Target, an anti-anti-sigma factor from Vibrionaceae: MDCLLGESLEISTVMDAKIQYAEWLKQSSLLRVNASQVSKVDTAGVQLLASLFVSAKQLNVAIELSESSAVLTEAFVTLGLTSVFNDETDG

Starting minibinder, 88 residues: MSERESIELASRLQSAPIRGDFLEEARRELGKLSPEERAEAFRVMLRASAEHREILREFLAGDPELLRKLEDQNDRFLEMVREVIEEQ

The two are predicted to dock like this:
């Protein structure tokens, strides 16, 4: 299932993202999360994205991140969350 | 100052730790506000943070170590904002 992230991963959008992420976890056993449109992030938005990946792994839903921008990748490193995204952050 | 403007300020400040310029950004943005506006902005930030914490607890119920790490990051952010406000 192809899952496109919105432009903003921020405290102002985490409630909408929560609803969206919960829906994705119910709809498929494979989530291909695409970050190509992500241009704005804050700590809250990145934390919630990391939480999606943890939830998916605990529910045995396969999940991957593709096309992460520099701003999002730097946020993973700064927040110490790189291991949550493992294979998608090595590029 | 509207609630929307306060949430937008929270986002700007929460992105600053990622960029490494938090103190510079926080002093500039909070320094533009009156004492009453700073207090209101902080109250809105506290409410947004509490809502976010509950979302994290829902998703991370099975990973209490990561949950604690993220809660600590958020607590440190709020403490830094409070400290800048007290400097004003």
């Amino acid at each position: 299932m192809d899952c496109l992230l919105g432009e903003s991963l921020e405290i102002s959008t985490v409630m909408d993202a929560k609803i969206q992420y919960a829906e994705w976890l119910k709809q498929s056993s494979l989530l291909r999360v695409n970050a190509s449109q992500v241009s704005k992030v804050d700590t809250a938005g990145v934390q919630l994205l990391a939480s999606l990946f943890v939830s998916a792994k605990q529910l045995n839903v396969a999940i991957e991140l593709s096309e992460s921008s520099a701003v999002l990748t730097e946020a993973f490193v700064t927040l110490g969350l790189t291991s949550v995204f493992n294979d998608e952050t090595d590029g | 100052m509207s609630e929307r403007e306060s949430i937008e300020l929270a986002s700007r400040l929460q992105s600053a730790p990622i960029r490494g310029d938090f103190l510079e950004e926080a002093r500039r943005e909070l320094g533009k506000l009156s004492p009453e506006e700073r207090a209101e902005a902080f109250r809105v930030m506290l409410r947004a943070s509490a809502e976010h914490r509950e979302i994290l607890r829902e998703f991370l119920a099975g990973d209490p170590e990561l949950l604690r790490k993220l809660e600590d990051q958020n607590d440190r952010f709020l403490e830094m904002v409070r400290e800048v406000i007290e400097e004003q």

The site is mostly helical. The binder's first helix lies against the target's loop residues Glu10, Ser12 and Asp42, its third covers the target's Lys18, Tyr21 and Leu48, and its fourth reaches the target's Gln47, Leu79 and Gly80. All structures and outcomes here are computed, not measured. Mutations are always in the binder, and each mutant is compared with the baseline, the best design so far.

## Mutant 1

Problem: What does Ile18Arg + Glu58Ser do to the starting design?

Solution: The pair is predicted to be tolerated. Ile18 rested on the target's Asp42 and Ala75, and Glu58 formed a salt bridge with target Lys18. Neither replacement keeps a steady contact, so those interactions seem dispensable here. The baseline stays.

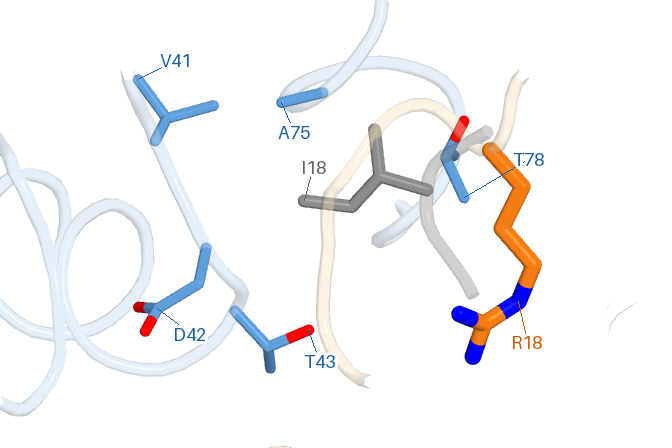
Ile18Arg near target Asp42 and Ala75, with the old side chain gray, the new one orange and target residues blue. In every panel, a dashed line is a polar contact in that particular model; some don't hold up in repeat predictions, and the text doesn't count them.

## Mutant 2

Problem: How does Ala10Met + Ile18Leu fare in the first helix?

Solution: It is predicted to be advantageous, and becomes the baseline. Met10 settles against target Ile11, which alanine only grazed. Leu18 keeps isoleucine's contacts and adds the target's Thr78 and Leu79. Broader nonpolar packing probably helps, though neither mutation is tested alone.

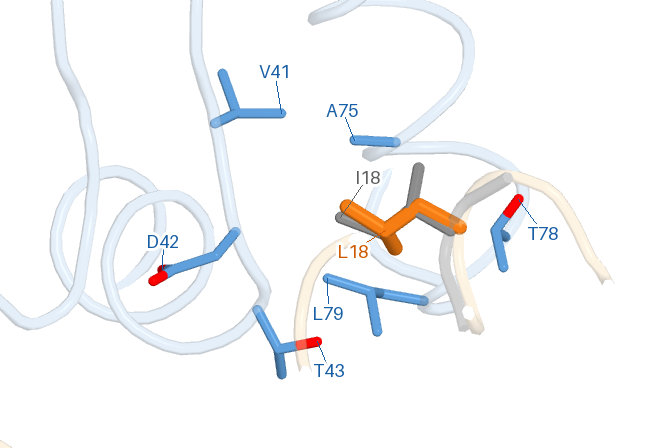
Ile18Leu beside target Asp42, Ala75, Thr78 and Leu79.

## Mutant 3

Problem: What follows from Ser11Ala + Pro17Asp + Asp21Ile?

Solution: The trio is predicted to be advantageous, and all three are carried forward. Ala11 trades hydrogen bonds with the target's Glu10 and Asp42 for packing on Glu10, while Asp17 and Ile21 make no steady contact. Binder Ile7, Phe59 and Gln73 gain packing, but the contacts do not reveal which mutation matters.

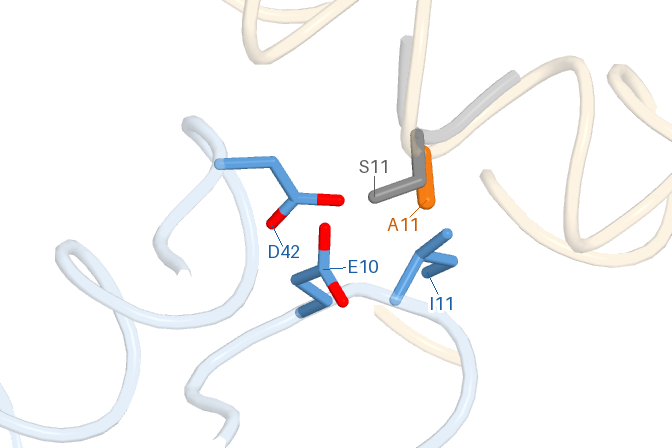
Ser11Ala beside target Glu10 and Asp42.

## Mutant 4

Problem: Each swap in Gln14Asn + Ile55Val + Leu56Met keeps its chemical class. What happens?

Solution: The prediction is damaging. Asn14 loses glutamine's hydrogen bond to target Asp42 and its contact with target Thr43. Val55 no longer reaches target Leu48, while Met56 still meets target Gln47. The two shortened side chains are the likely cost.

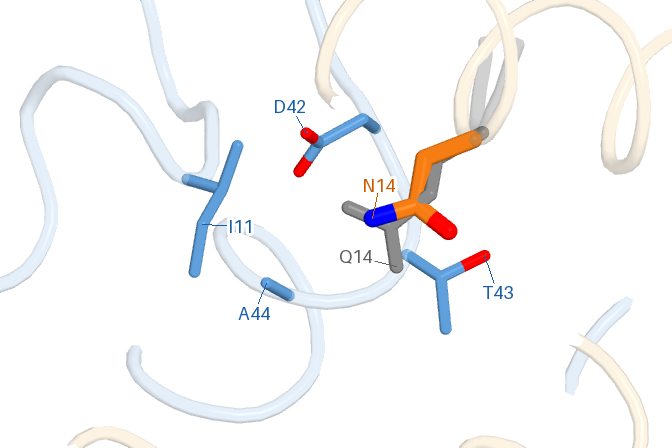
Gln14Asn beside target Asp42 and Thr43.

## Mutant 5

Problem: How does the interface take Ala11Met + Ser15Gln + Ile55Leu?

Solution: This mutant is predicted to be damaging. Met11 extends to the target's Ile11 and Ser12, Gln15 hydrogen-bonds to target Glu10 instead of the Val41 backbone, and Leu55 exchanges target Leu48 for Val14. Binder Ile7 and Leu18 lose contacts, so the added bulk may unsettle the first helix.

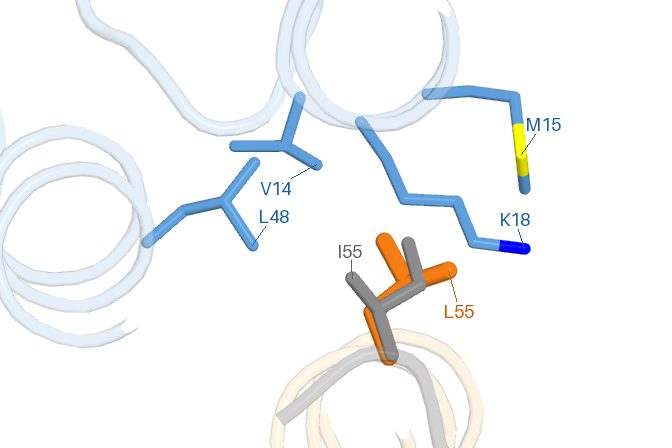
Ile55Leu among target Val14, Met15, Lys18 and Leu48.

## Mutant 6

Problem: What is the effect of Gln14Thr + Phe59Gln + Leu70Ile?

Solution: It is predicted to be severely damaging, and the binder docks differently. Phe59 sat among the target's Lys18, Tyr21, Leu25, Leu48, Ser51, Leu52 and Ser55, a largely nonpolar pocket that glutamine probably suits poorly. Gln59 only brushes target Gln58, and Thr14 and Ile70 have no steady partners.

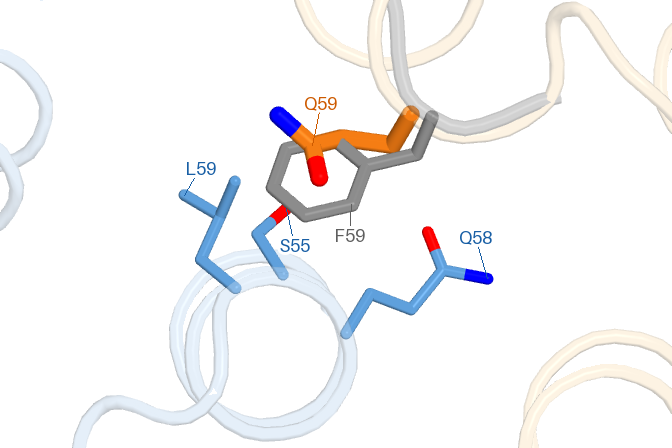
Phe59Gln near target Ser55 and Gln58, with the old binder laid onto the new pose.

## Mutant 7

Problem: Where does Pro35Ala + Lys69Phe + Leu70Phe lead?

Solution: The set is predicted to be tolerated, leaving the baseline in place. Position 35 stays off the interface. Phe69 loses lysine's hydrogen bond to the target's Gly80 backbone. Phe70 drops a backbone hydrogen bond to target Gln47 but spreads onto target Ala50 and Leu81, perhaps compensating.

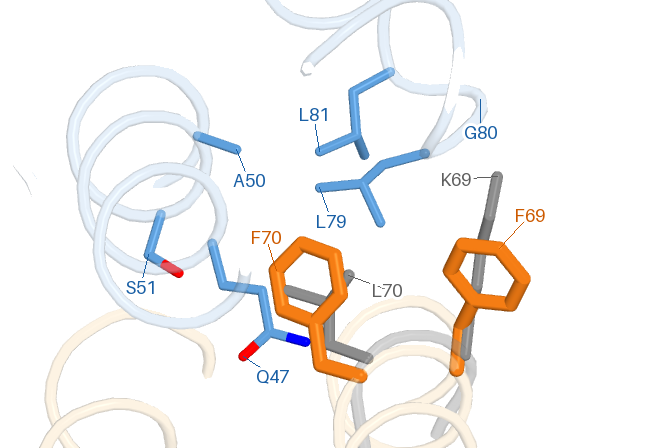
Leu70Phe and Lys69Phe near target Gln47, Ala50, Leu79 and Leu81.

## Mutant 8

Problem: What does Lys69Arg + Leu70Ile + Gln73His do in the fourth helix?

Solution: The predicted effect is neutral. Arg69 keeps the hydrogen bond to target Gly80. Ile70 and His73 still lean on the target's Gln47 and Leu79, respectively, but without the former hydrogen bonds, which therefore appear optional.

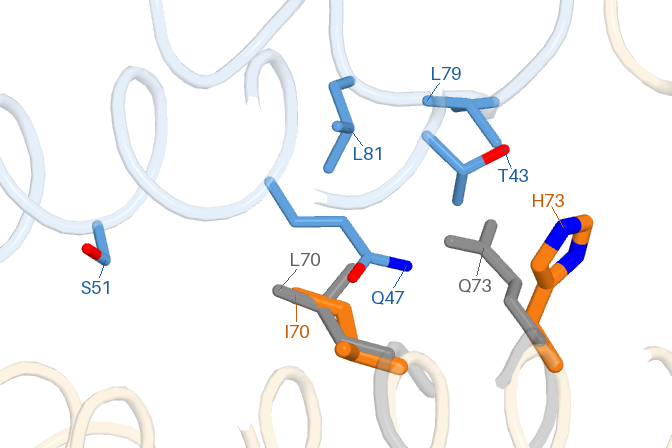
Gln73His and Leu70Ile beside target Gln47 and Leu79.

## Mutant 9

Problem: And Glu40Asp + Asp63His + Leu70Phe?

Solution: These are predicted to be tolerated. Position 40 remains out of contact, His63 sits more firmly on target Val54, and Phe70 adds the target's Ala50 and Leu81. Binder Gln73 loses its hold on target Leu79, possibly cancelling those gains.

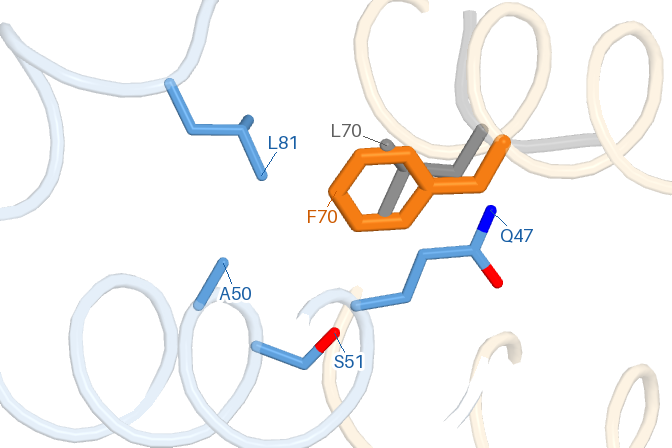
Leu70Phe against target Gln47, Ala50 and Leu81.

## Mutant 10

Problem: What comes of Leu18Ala + Glu51Met + Leu56Phe?

Solution: The combination is predicted to be highly damaging. Ala18 gives up the target's Val41, Asp42 and Leu79, touching Ala75 and Thr78 instead. Met51 gains packing on target Val14 and Met15, but Phe56 barely reaches target Gln47, where leucine rested. Since the Arg18 mutant was tolerated, lost packing at 18 may not be the whole explanation.

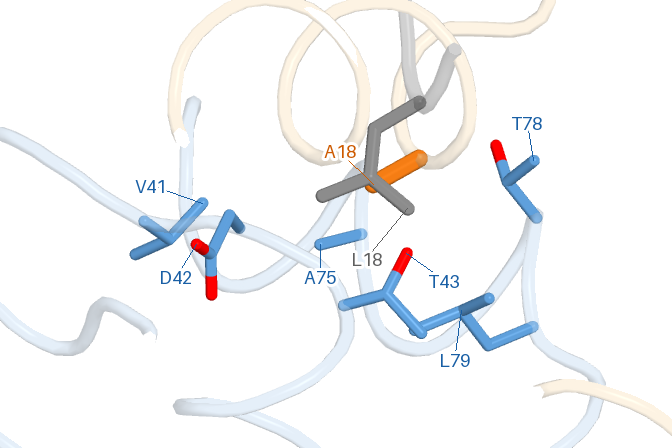
Leu18Ala near target Val41, Asp42, Ala75, Thr78 and Leu79.

## Mutant 11

Problem: How does His52Gln + Lys69Met compare?

Solution: It is predicted to be tolerated and is not kept. Gln52 preserves histidine's hydrogen bond to target Gln47 and adds one to the target's Ala44 backbone, though it leaves target Ile11. Glutamine seems a fair polar substitute. Met69 loses the bond to target Gly80 at little apparent cost.

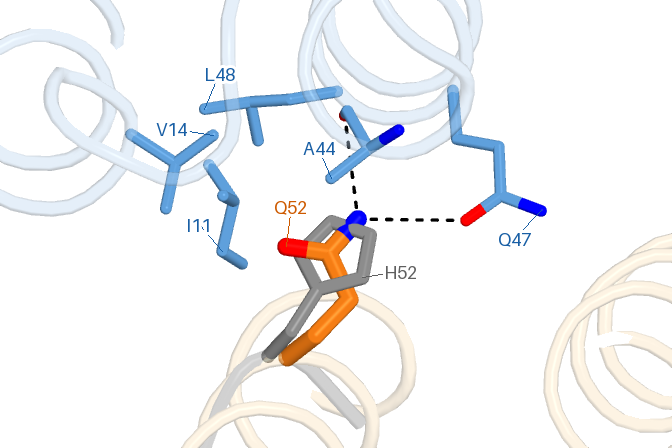
His52Gln among target Ile11, Ala44 and Gln47.

## Mutant 12

Problem: What happens with Gln14Val + Gln73Tyr?

Solution: The pair is predicted to be strongly damaging. Val14 still touches the target's Asp42 and Thr43 but cannot hydrogen-bond through its side chain. Tyr73 lies on target Thr43 and Leu79 without glutamine's hydrogen bonds. The tolerated His73 mutant also lacked those, so suspicion falls on Val14 or tyrosine's bulk.

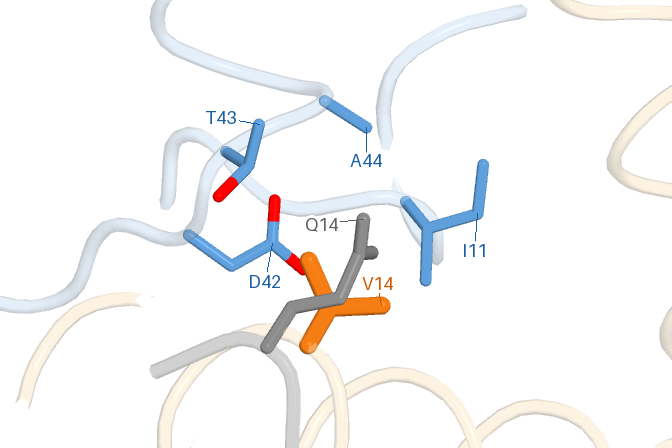
Gln14Val beside target Asp42 and Thr43.

## Mutant 13

Problem: What does Gln14Thr + Leu70His bring?

Solution: The prediction is severely damaging, with no reliable docking from which to read new contacts. Threonine may be too short to replace glutamine at target Asp42, and histidine is more polar than the leucine that lay on target Gln47. Either could contribute.

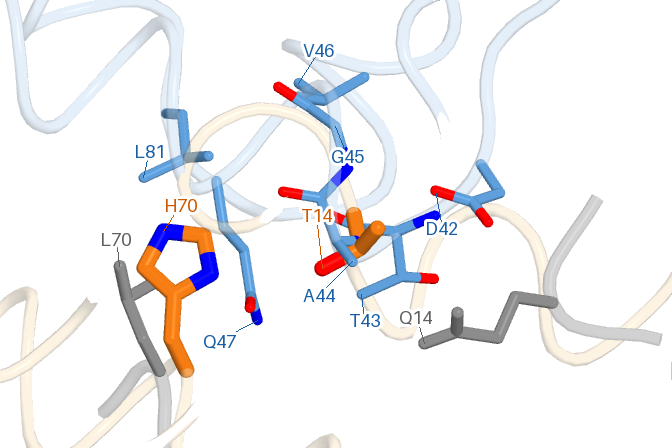
Gln14Thr and Leu70His near target Asp42, Thr43 and Gln47, with the variant laid onto the earlier design's pose.

## Mutant 14

Problem: How does Ala11Ser + Leu70Phe fare?

Solution: Together they are predicted to be tolerated. Ser11 restores hydrogen bonds to the target's Glu10 and Asp42, and Phe70 again covers target Gln47, Ala50 and Leu81. Binder Ile7 and Leu18 shed some packing, which may offset this. The baseline stands.

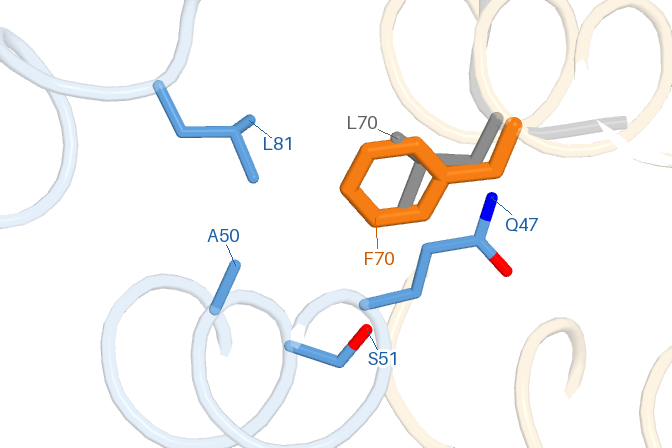
Leu70Phe beside target Gln47, Ala50 and Leu81.

## Mutant 15

Problem: What results from Ala11Gly + Phe59Arg + Leu70Asn?

Solution: This set is predicted to be very damaging, and the pose changes. Gly11 loses target Glu10, Asn70 leaves target Gln47, and Arg59 hydrogen-bonds to target Ser83, away from phenylalanine's pocket. Burying a charge in that pocket would probably be costly.

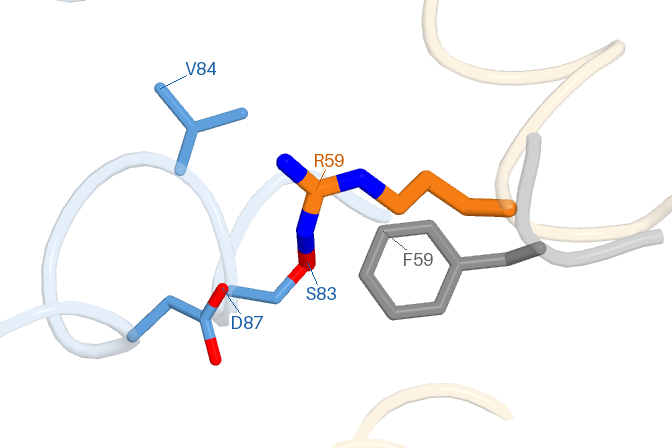
Phe59Arg near target Ser83, with the old binder laid onto the new pose.

## Mutant 16

Problem: What about Phe59Gln + Leu66Val?

Solution: It is predicted to be severely damaging. The binder repositions, Gln59 bonds to target Ser83, and Val66 has no steady contact. Leu66 only skimmed the target's Val54, Leu81 and Val84, so losing the aromatic ring is the likelier cause.

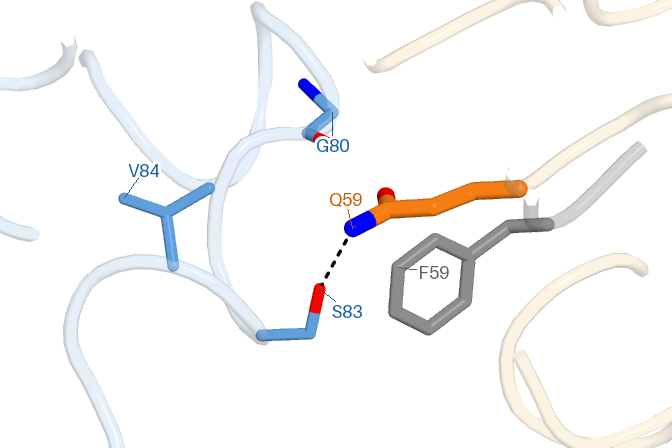
Phe59Gln near target Gly80 and Ser83, with the old binder laid onto the new pose.

## Mutant 17

Problem: What does Leu18Phe + Ala48Leu + Phe59Lys do?

Solution: The three are predicted to be highly damaging. In an altered pose, Phe18 only grazes the target's Glu74 and Thr78, Leu48 moves from alanine's spot on target Ile11 to target Gln47 and Leu48, and Lys59 hardly touches target Ser83. Every polar replacement of Phe59 has accompanied a changed pose.

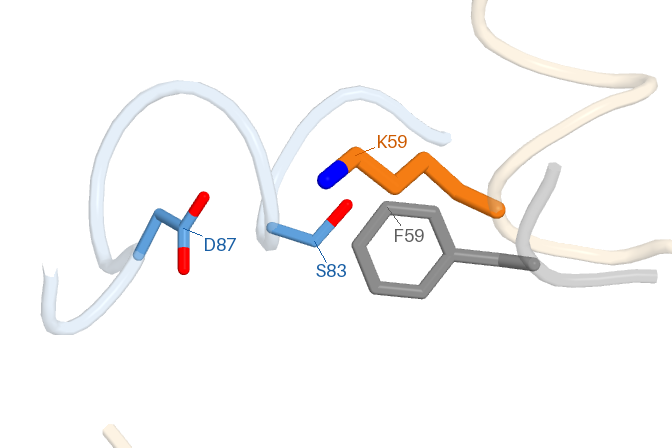
Phe59Lys near target Ser83 and Asp87, with the old binder laid onto the new pose.

## Mutant 18

Problem: How does Gln14Thr + Ala48Asn + His52Glu turn out?

Solution: It is predicted to be severely damaging, and no dependable pose emerges. The original residues met the target's Asp42, Ile11 and Gln47. Threonine shortens the reach at 14, and the other two put more polar groups beside target Ile11, but their separate effects cannot be read.

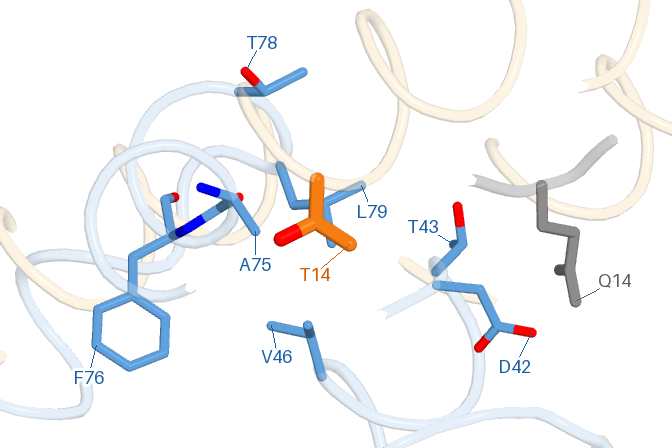
Gln14Thr near target Asp42 and Thr43, with the variant laid onto the earlier design's pose.

## Mutant 19

Problem: What is the result of Ala11Ser + Ile55Met?

Solution: The pair is predicted to be tolerated and is not adopted. Ser11 bonds to the target's Glu10 and Asp42. Met55 keeps target Met15 and Lys18 and exchanges target Leu48 for Val14, while binder Leu56 takes up that leucine, so nonpolar coverage seems preserved.

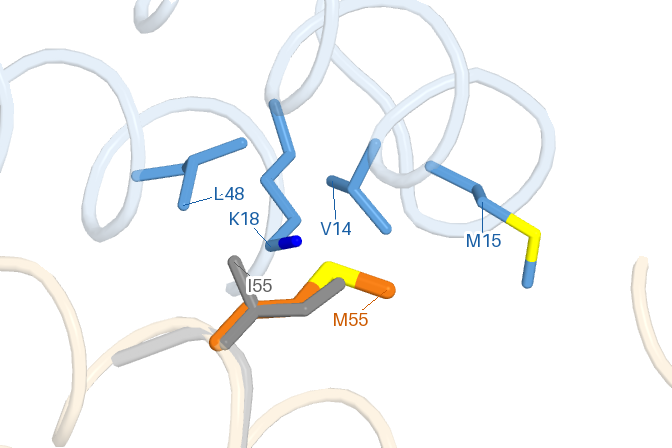
Ile55Met among target Val14, Met15, Lys18 and Leu48.

## What this target wants

The best design is mutant 3, carrying Ala10Met + Ser11Ala + Pro17Asp + Ile18Leu + Asp21Ile. It has a confidently modelled interface and is predicted to be far better than the start.

Final sequence: MSERESIELMARLQSADLRGIFLEEARRELGKLSPEERAEAFRVMLRASAEHREILREFLAGDPELLRKLEDQNDRFLEMVREVIEEQ

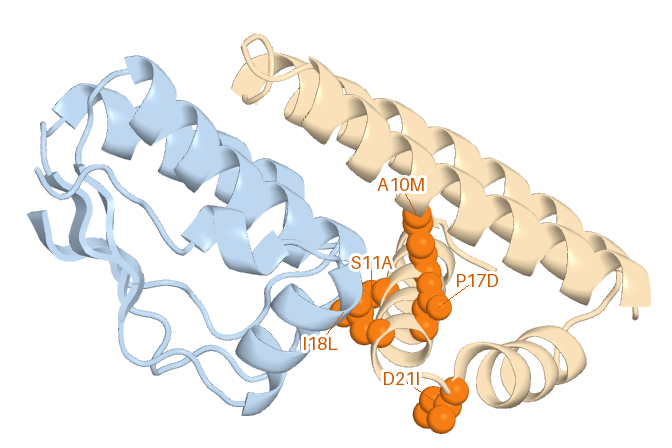
The final complex, with the target pale blue, the binder pale orange and side chains that differ from the start as orange spheres.

Mutations always came in groups, so single-position lessons are inferences. The predictions most clearly favor keeping the binder's aromatic Phe59 in the pocket around target Tyr21 and Leu48, and Gln14 hydrogen-bonded to target Asp42. Every mutant that changed either fared worse.

Around these, they favor nonpolar Met10 against target Ile11, Leu18 against target Thr78 and Leu79, and a small alanine or serine at 11. Along the third helix, they accept histidine or glutamine at 52 to bond with target Gln47, and isoleucine or methionine at 55 over target Met15. Position 70 takes leucine, isoleucine or phenylalanine, and 69 is permissive.

The predictions argue against polar or charged residues at 59 and shorter side chains at 14. More tentatively, they disfavor polar residues at 70 and extra bulk at 11, 15, 48 and 56.